Target, a DNA-binding response regulator from Streptomyces: MTYRTTDNQRTGPQEDFSSIPAAPPTPGDLHAIPSLTPREREVLTLLGYAADNREISRRLGIAERTVKAHLTNLMTKIKVSSRTEAALYAYAHHGSLTDRP

Starting antibody Fv: VH: EVQLVESGGGLVQPGGSLRLSCATSGYTYDDYMMHWMRQAPGKGLEWVAGIFYDGSYKSYADSVKGRFTISVDKSKNTLYLQMNSLRAEDTAVYYCARMPDDDDDSSVYGLDVWGQGTLVTVSS VL: DIQMTQSPSSLSASVGDRVTITCRASQDILKFLNWYQQKPGKAPKLLIYYADTLESGVPSRFSGSGSGTDYTLTISSLQPEDFATYYCQQDIDTPYTFGAGTKVEIK

Folding the sequences together gives this model.
């Protein structure tokens, strides 16, 4: 049982987080991976390692602004709405991103 | 005012080596990629190699991998292209150029400053 | 690698004509498409970047358009000084690639 209360002035050990629900489902459309360009797959893979845009830029040898463009486009394709969701997607589907054709 | 000046071109025999230099002046440091392009006589433009001006991350066209090395010496404000194992098809005018690489949302630029080029001729 | 197909390879036009040059990429380049002008014996000069943004000092008769894979350079009223070769170039990914060029001749 999760004790979540309105957190106004409340302090102290009255909340118990020992009962965490099962992991939430992975965001995004798994079937979208084949529609990614090779560069989009590389950007997404590096997001699964929590790389920031500058690290991705240096790892791939492309400008940071083009990293941003690839990220925005791939997020549309895989149907996620945030960088955090994209990173969760990449982490959960690492095998599919790196194994294929 | 930003200026790029190439030098080091010349005539060289097949299998030979040559080092091109690109002197940079009037630049703002750290936020640029630098590139070498080439243009064979009467032909179009070809990208050859790129580097971030801080010396990180080098990239090369497949036609030059293993033979050419791009580098930067920041203390001399100079970009280099070391060309080894030269072939007749490497004959071209070589240009250096810069491309902005900052995270400014309003700064989406192409190769905005070019040098005037230096001719490399590879012939017996 | 991203292939850039530029057409036509050459054209002749009269002063005052509207000239259109096209460039097609082998994949979506997200408007990361630049146009350069090169006159004989000179280095290329940036005209337009990010598909449709005019570089400082470039006359307003030059314009760019397009998205996805299809891009266009337009010269609305050709002038004698526009005799040059024009190149498109993608900068979304290395290796950066250029179109083969369009030679514009003024009659």
């Amino acid at each position: 049982m999760t004790y979540r209360t309105t957190d106004n002035q409340r302090t102290g050990p009255q909340e118990d987080f020992s009962s965490i629900p099962a992991a939430p489902p992975t965001p995004g459309d798994l079937h979208a991976i084949p529609s990614l360009t090779p560069r989009e797959r590389e950007v997404l893979t590096l997001l699964g390692y929590a790389a920031d845009n500058r690290e991705i830029s240096r790892r791939l040898g492309i400008a940071e602004r083009t990293v941003k463009a690839h990220l925005t486009n791939l997020m549309t394709k895989i149907k996620v709405s945030s960088r955090t969701e994209a990173a969760l997607y990449a982490y959960a589907h690492h095998g599919s991103l790196t194994d294929r054709p | 005012e930003v200026q790029l000046v190439e030098s080091g071109g010349g005539l060289v025999q097949p299998g030979g080596s040559l080092r091109l230099s690109c002197a940079t002046s009037g630049y703002t440091y750290d936020d640029y990629m630098m590139h070498w392009m080439r243009q064979a006589p009467g032909k179009g433009l070809e990208w050859v190699a790129g580097i971030f001006y801080d010396g990180s991350y080098k990239s090369y066209a497949d036609s030059v991998k293993g033979r050419f090395t791009i580098s930067v010496d920041k203390s001399k404000n100079t970009l280099y292209l070391q060309m080894n194992s030269l072939r007749a098809e490497d004959t071209a005018v070589y240009y250096c150029a810069r491309m902005p690489d900052d995270d400014d949302d309003s700064s989406v630029y192409g190769l905005d400053v070019w040098g005037q080029g230096t001719l490399v001729t590879v012939s017996s | 690698d991203i292939q850039m197909t530029q057409s036509p390879s050459s054209l002749s036009a009269s002063v005052g004509d509207r000239v259109t040059i096209t460039c097609r990429a082998s994949q979506d380049i997200l408007k990361f498409l630049n146009w350069y002008q090169q006159k004989p014996g000179k280095a290329p000069k940036l005209l337009i970047y990010y598909a449709d943004t005019l570089e400082s000092g470039v006359p307003s008769r030059f314009s760019g358009s397009g998205s996805g894979t299809d891009y266009t350079l337009t010269i609305s009223s050709l002038q004698p000084e526009d005799f040059a070769t024009y190149y498109c170039q993608q900068d979304i990914d290395t290796p950066y690639t250029f179109g083969a060029g369009t030679k514009v001749e003024i009659k």

The site runs mainly from Arg54 to Asn73 of the target, where helices flank a loop of Gly61, Ile62 and Ala63, with Thr37 and Arg39 nearby. It is rich in basic side chains. Binder residues are marked VH or VL and numbered sequentially along each chain; unmarked residues are the target's.

At the start, VH Phe52 and VH Tyr57 rest against Arg58 and Gly61, while VL Leu30, VL Phe32 and VL Ile92 cover the helix from Arg65 to Asn73. VH Asp103 and VH Asp105 form salt bridges with Lys68, as VL Asp93 does with Arg39.

Every structure and binding outcome here comes from computer modeling, not measurement. Each trial alters the parent sequence, meaning the best design so far.

Trial 1. Briefly: what do isoleucine in place of VH Met33 and leucine in place of VL Thr94 do to binding?

Prediction: They improve it. VH Ile33 packs against Ala63 as methionine does. VL Thr94 only grazes the target, whereas leucine settles onto Gly61 and Ile62, so better nonpolar coverage of this loop is a plausible cause, though neither substitution is tested alone. His70 also trades a hydrogen bond with VL Asp93 for one with the VL Ile92 backbone. Both substitutions enter the parent sequence.

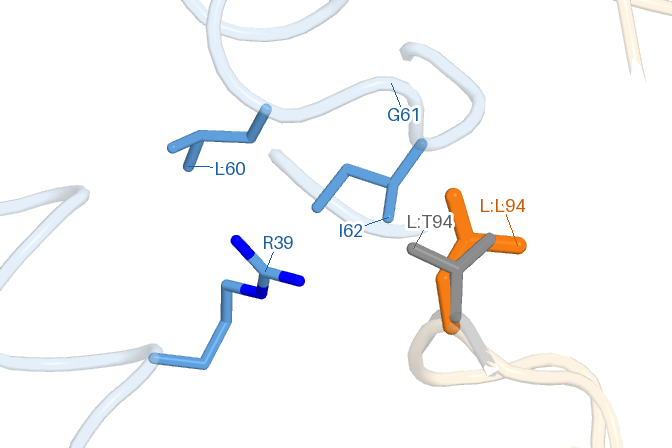
Leucine in place of VL Thr94 beside Arg39, Leu60, Gly61 and Ile62, with the old side chain gray, the new one orange and target residues blue. Only one of the repeated predictions is pictured each time, with dashes for its possible hydrogen bonds; a bond that most other predictions lack is treated as absent in the text.

Trial 2. In what direction, if any, would histidine in place of VH Asp104 and threonine in place of VH Ser107 move binding?

Prediction: It stays about where it is. Neither residue at VH 104 holds a steady contact, and threonine at VH 107 merely brushes Arg65, as serine does. With so little changed at the interface, the parent sequence stands.

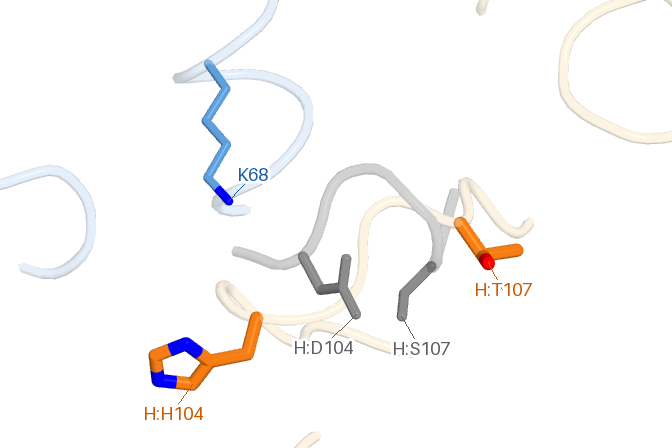
Histidine in place of VH Asp104 and threonine in place of VH Ser107, shown with Lys68.

Trial 3. Does a variant with serine in place of VH Tyr57, arginine in place of VH Asp102 and glutamate in place of VH Ser107 represent an improvement in binding?

Prediction: Yes, an improvement. The tyrosine lies across the stretch from Arg58 to Gly61; serine touches only Arg58 but hydrogen-bonds to its backbone. The other two positions go from glancing contacts to no steady ones. A well-placed hydrogen bond may be worth more here than broad packing, although the credit cannot be divided. All three substitutions are carried forward.

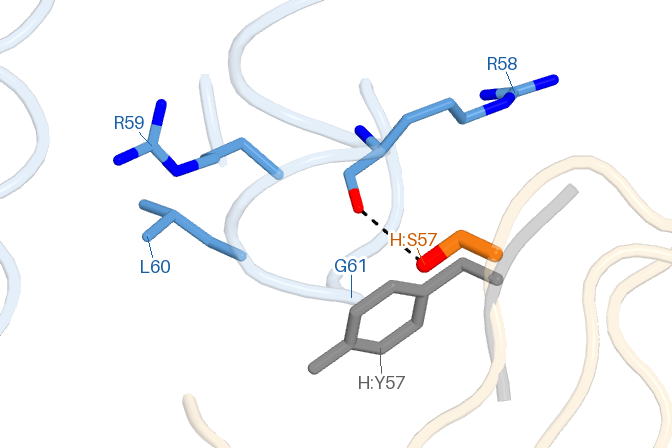
Serine in place of VH Tyr57, with Arg58, Arg59, Leu60 and Gly61.

Trial 4. Determine whether a variant with lysine in place of VH Gly110 and threonine in place of VL Leu30 retains, exceeds or falls short of the parent sequence's binding.

Prediction: It falls far short. Threonine hardly reaches Ala69 and Asn73, which leucine packs against. The lysine finds no steady partner, and the hydrogen bonds from VH Pro100 to Arg65 and from VH Asp101 to Glu64 disappear. Replacing a flexible glycine may distort CDR-H3, adding to the lost packing. Neither substitution is kept.

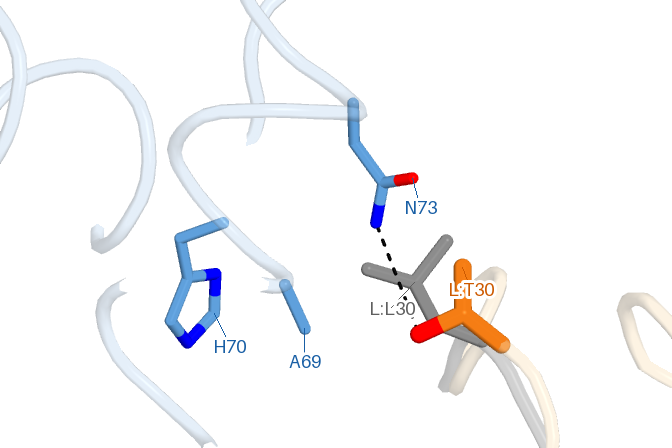
Threonine in place of VL Leu30, with Ala69, His70 and Asn73.

Trial 5. Briefly: how does binding respond to proline in place of VH Asp103, leucine in place of VH Tyr109 and proline in place of VL Leu94?

Prediction: It is badly impaired. At VH 103, the salt bridge to Lys68 gives way to a backbone hydrogen bond. VL Pro94 only skims Gly61 and Ile62, and nearby VL Ile92 loses its bond to His70. VH Leu109 still packs on Arg65, so the prolines are the likelier culprits. The parent sequence is unchanged.

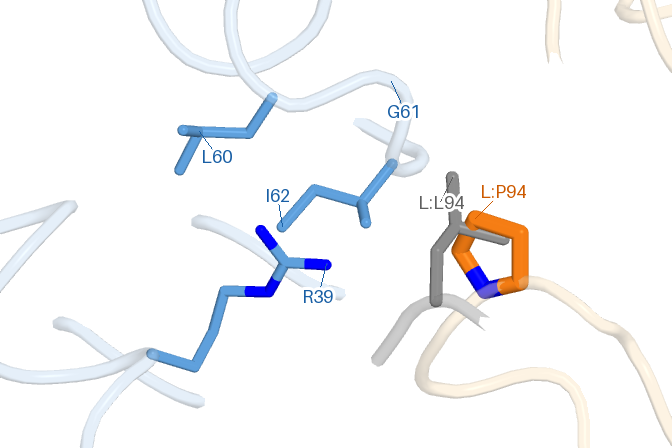
Proline in place of VL Leu94, with Arg39, Leu60, Gly61 and Ile62.

Trial 6. Which way, if at all, would leucine in place of VH Glu107 and isoleucine in place of VL Leu94 move binding?

Prediction: Neither way to speak of. Isoleucine, similar to leucine in size and nonpolar character, preserves the packing on Gly61 and Ile62. VH Leu107 adds only a faint touch on Arg65. The parent sequence stays as it is.

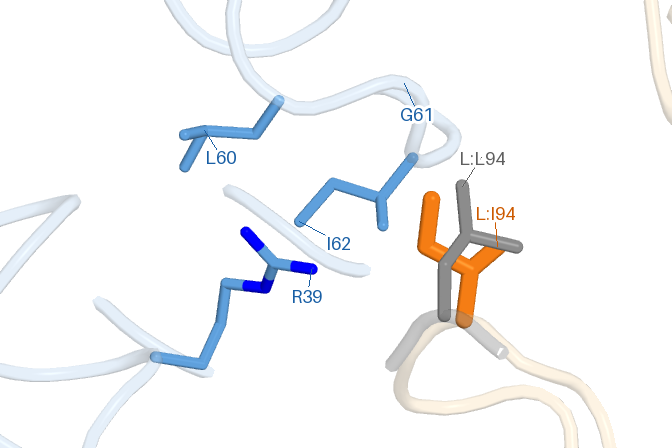
Isoleucine in place of VL Leu94, with Arg39, Leu60, Gly61 and Ile62.

Trial 7. Is binding improved by methionine in place of VH Glu107, leucine in place of VL Phe32 and phenylalanine in place of VL Leu94?

Prediction: No, this is a large regression. VL Leu32 keeps Thr66 and Ala69 but loses Arg65, whose side chain can lie against an aromatic ring. VL Phe94, perhaps too bulky, scarcely meets Gly61 and leaves Ile62. VH 107 remains without a steady contact. Some new packing appears elsewhere, but VH Ser57 lets go of Arg58 and VL Ile92 of Thr66, suggesting a shifted fit. The variant is dropped.

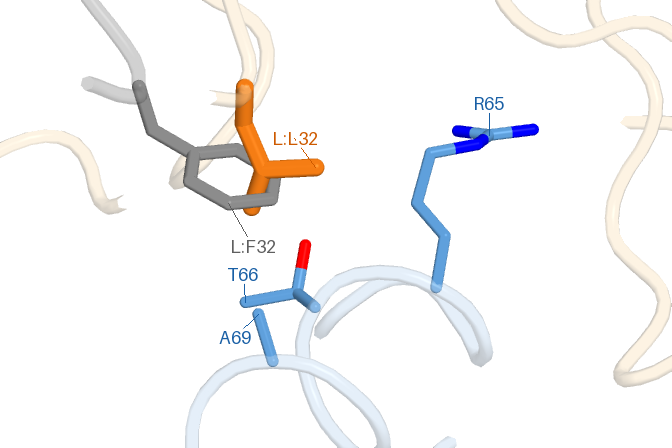
Leucine in place of VL Phe32, with Arg65, Thr66 and Ala69.

Trial 8. With alanine in place of VH Glu107 and asparagine in place of VL Phe32, does binding match, exceed or fall short of the parent sequence's?

Prediction: It falls short. The small, polar asparagine retains just a trace of contact with Ala69, giving up Arg65 and Thr66, and VH Pro100 loses its hydrogen bond to Arg65. Since neither residue at VH 107 makes a steady contact, the missing ring is the more likely cause. The parent sequence stands.

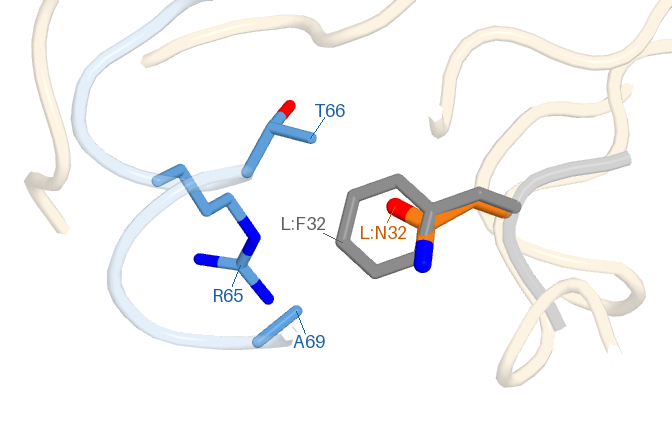
Asparagine in place of VL Phe32, with Arg65, Thr66 and Ala69.

Trial 9. Briefly: what happens to binding with leucine in place of VH Phe52, asparagine in place of VL Asp93 and isoleucine in place of VL Leu94?

Prediction: It is severely impaired. The variant cannot be placed reliably on the target, so its contacts are unknown. VL Ile94 is tolerated in trial 6, which points toward the other substitutions: one removes the ring on Arg58 and Gly61, the other the charge paired with Arg39. None is kept.

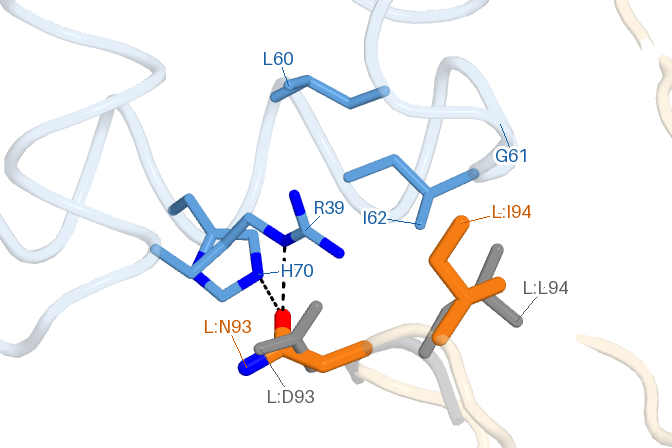
Asparagine in place of VL Asp93 and isoleucine in place of VL Leu94, with Arg39, Leu60, Gly61, Ile62 and His70.

Trial 10. In what direction, if any, would valine in place of VH Ile33 and histidine in place of VH Ser56 move binding?

Prediction: Steeply downward. No dependable model of the complex emerges. In the parent sequence, VH Ile33 packs on Ala63 and VH Ser56 hydrogen-bonds to Arg58. Valine may be too short or histidine too large, but there are no contacts to decide the matter. Both are discarded.

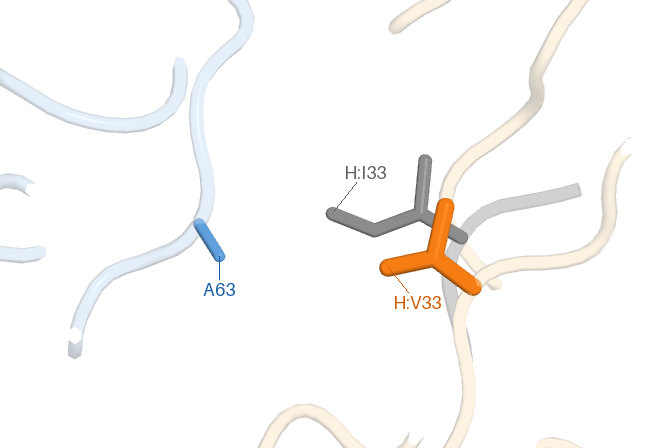
Valine in place of VH Ile33, with Ala63.

Trial 11. Do glutamate in place of VH Ser57, isoleucine in place of VL Leu30 and arginine in place of VL Leu94 yield an improvement in binding?

Prediction: No, a major regression, with the docking left uncertain. Glutamate may not reproduce serine's bond to the Arg58 backbone, and isoleucine changes the shape presented to Ala69 and Asn73. Arginine brings positive charge to a nonpolar contact near Arg39. Any of these could contribute, and the parent sequence remains.

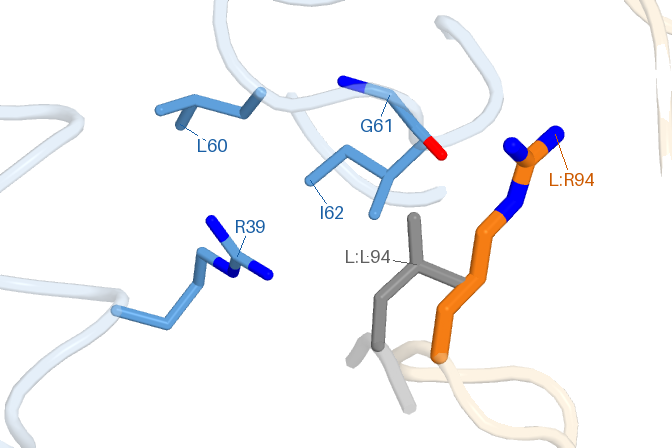
Arginine in place of VL Leu94, with Arg39, Leu60, Gly61 and Ile62.

Trial 12. Determine whether aspartate in place of VH Phe52 and tryptophan in place of VL Asp93 leave binding level with, above or below that of the parent sequence.

Prediction: Far below. No trustworthy arrangement on the target is found. As in trial 9, both the ring on Arg58 and Gly61 and the salt bridge to Arg39 are removed, so their effects cannot be separated. The variant is set aside.

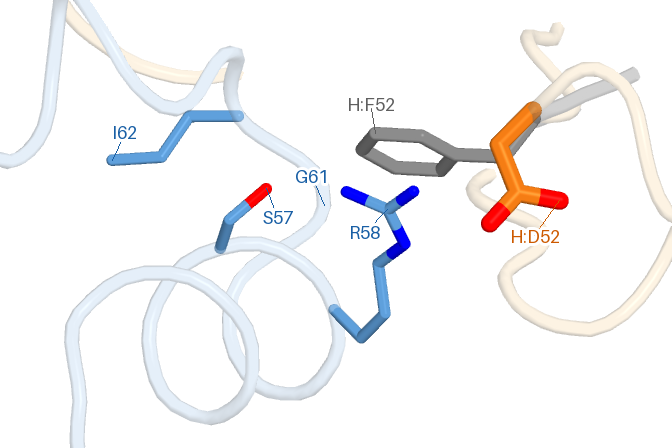
Aspartate in place of VH Phe52, overlaid on the parent sequence's pose, with target residues Ser57, Arg58, Gly61 and Ile62.

Trial 13. Briefly: what do glutamate in place of VH Phe52 and glutamate in place of VH Tyr109 mean for binding?

Prediction: They greatly impair it, and the binder's position becomes unclear. The original rings pack against Arg58 and Arg65, respectively. Acids might seem natural partners for arginines, but they lack a broad nonpolar face, which probably matters at one or both positions. Neither is adopted.

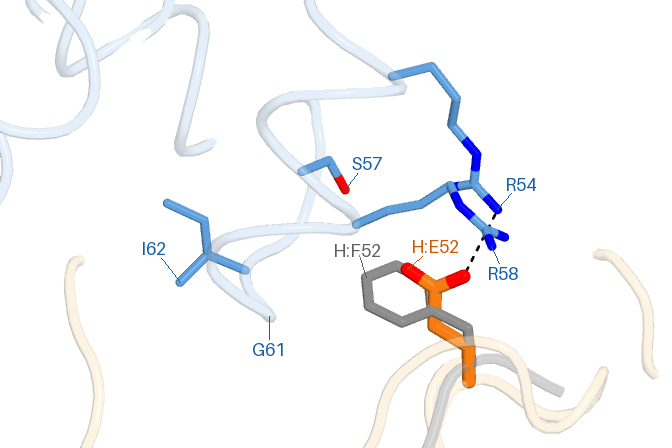
Glutamate in place of VH Phe52, with target residues Arg54, Ser57, Arg58, Gly61 and Ile62.

Trial 14. Where, if anywhere, would threonine in place of VH Asp103 and tyrosine in place of VL Asp93 move binding?

Prediction: Sharply downward. The modeling settles on no credible complex. Neutral side chains cannot keep the salt bridges to Lys68 and Arg39, a likely source of the loss on this basic surface. The parent sequence keeps both aspartates.

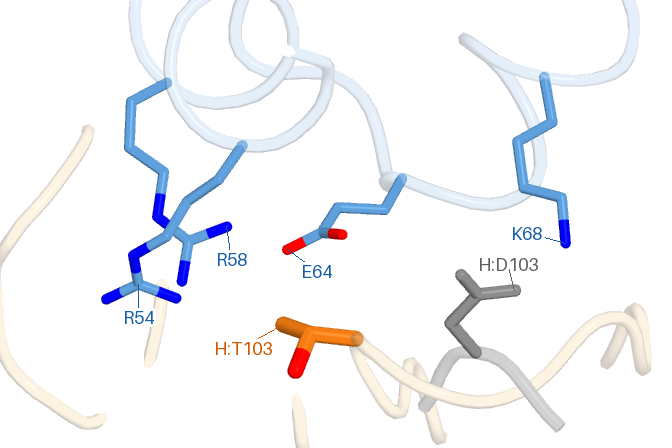
Threonine in place of VH Asp103, overlaid on the parent sequence's pose, with Arg54, Arg58, Glu64 and Lys68.

Trial 15. Does a variant with glycine in place of VH Met99 and asparagine in place of VH Ser106 represent an improvement in binding?

Prediction: Yes, it does. Neither new residue holds a steady contact, and both the methionine's packing on Arg65 and the VH Pro100 bond to it are lost. However, VH Asp101 now bonds to Glu64 backbone to backbone, VH Asp103 is no longer close to that like-charged residue, and VH Arg102 packs on Arg54 despite their shared charge. The benefit seems indirect, perhaps a resettling of CDR-H3. Both substitutions are kept.

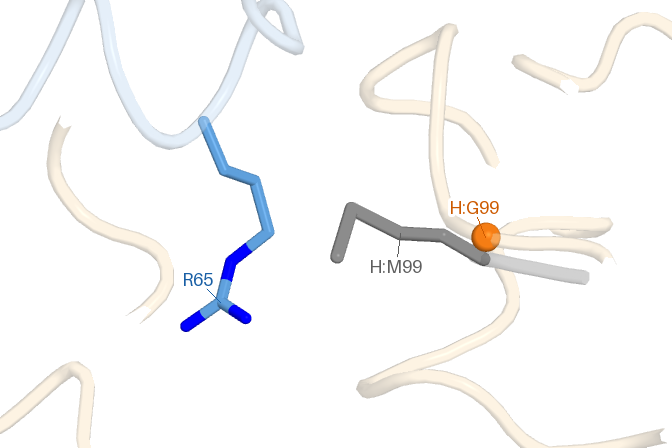
Glycine in place of VH Met99, with Arg65.

The best design overall combines the substitutions of trials 1, 3 and 15, and is predicted to bind far better than the start: VH: EVQLVESGGGLVQPGGSLRLSCATSGYTYDDYIMHWMRQAPGKGLEWVAGIFYDGSSKSYADSVKGRFTISVDKSKNTLYLQMNSLRAEDTAVYYCARGPDRDDDNEVYGLDVWGQGTLVTVSS VL: DIQMTQSPSSLSASVGDRVTITCRASQDILKFLNWYQQKPGKAPKLLIYYADTLESGVPSRFSGSGSGTDYTLTISSLQPEDFATYYCQQDIDLPYTFGAGTKVEIK

Its interface is modeled with confidence. In this model VH Ile33 packs on Ile62 and VH Pro100 on Ala63. Further salt bridges join VH Asp54 to Arg58, VH Asp101 to Arg54, VH Arg102 to Glu64 and VH Glu107 to Arg65.

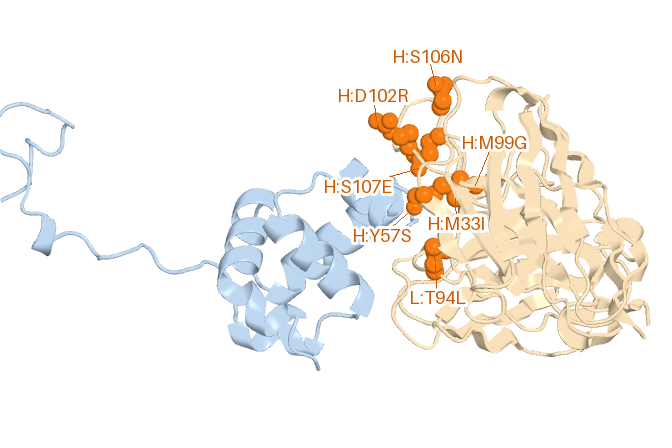
The whole final complex, with the target pale blue, the binder pale orange and side chains that differ from the start as orange spheres.

What, then, does this target want? The predictions favor nonpolar packing along the central loop and the following helix: isoleucine at VH 33, leucine or isoleucine at VL 94, leucine at VL 30, and aromatic rings at VH 52 and VL 32. They favor aspartates at VL 93 and VH 103 to meet Arg39 and Lys68, small hydrogen-bonding serines at VH 56 and VH 57 beside Arg58, and glycine at VH 99 together with asparagine at VH 106. VH 104 and VH 107 appear more forgiving where tested.

They disfavor trading those rings for smaller or acidic side chains, neutralizing those aspartates, replacing VH Gly110 with lysine, and putting proline, phenylalanine or arginine at VL 94. Because every trial combines substitutions, each of these single-position preferences remains an inference.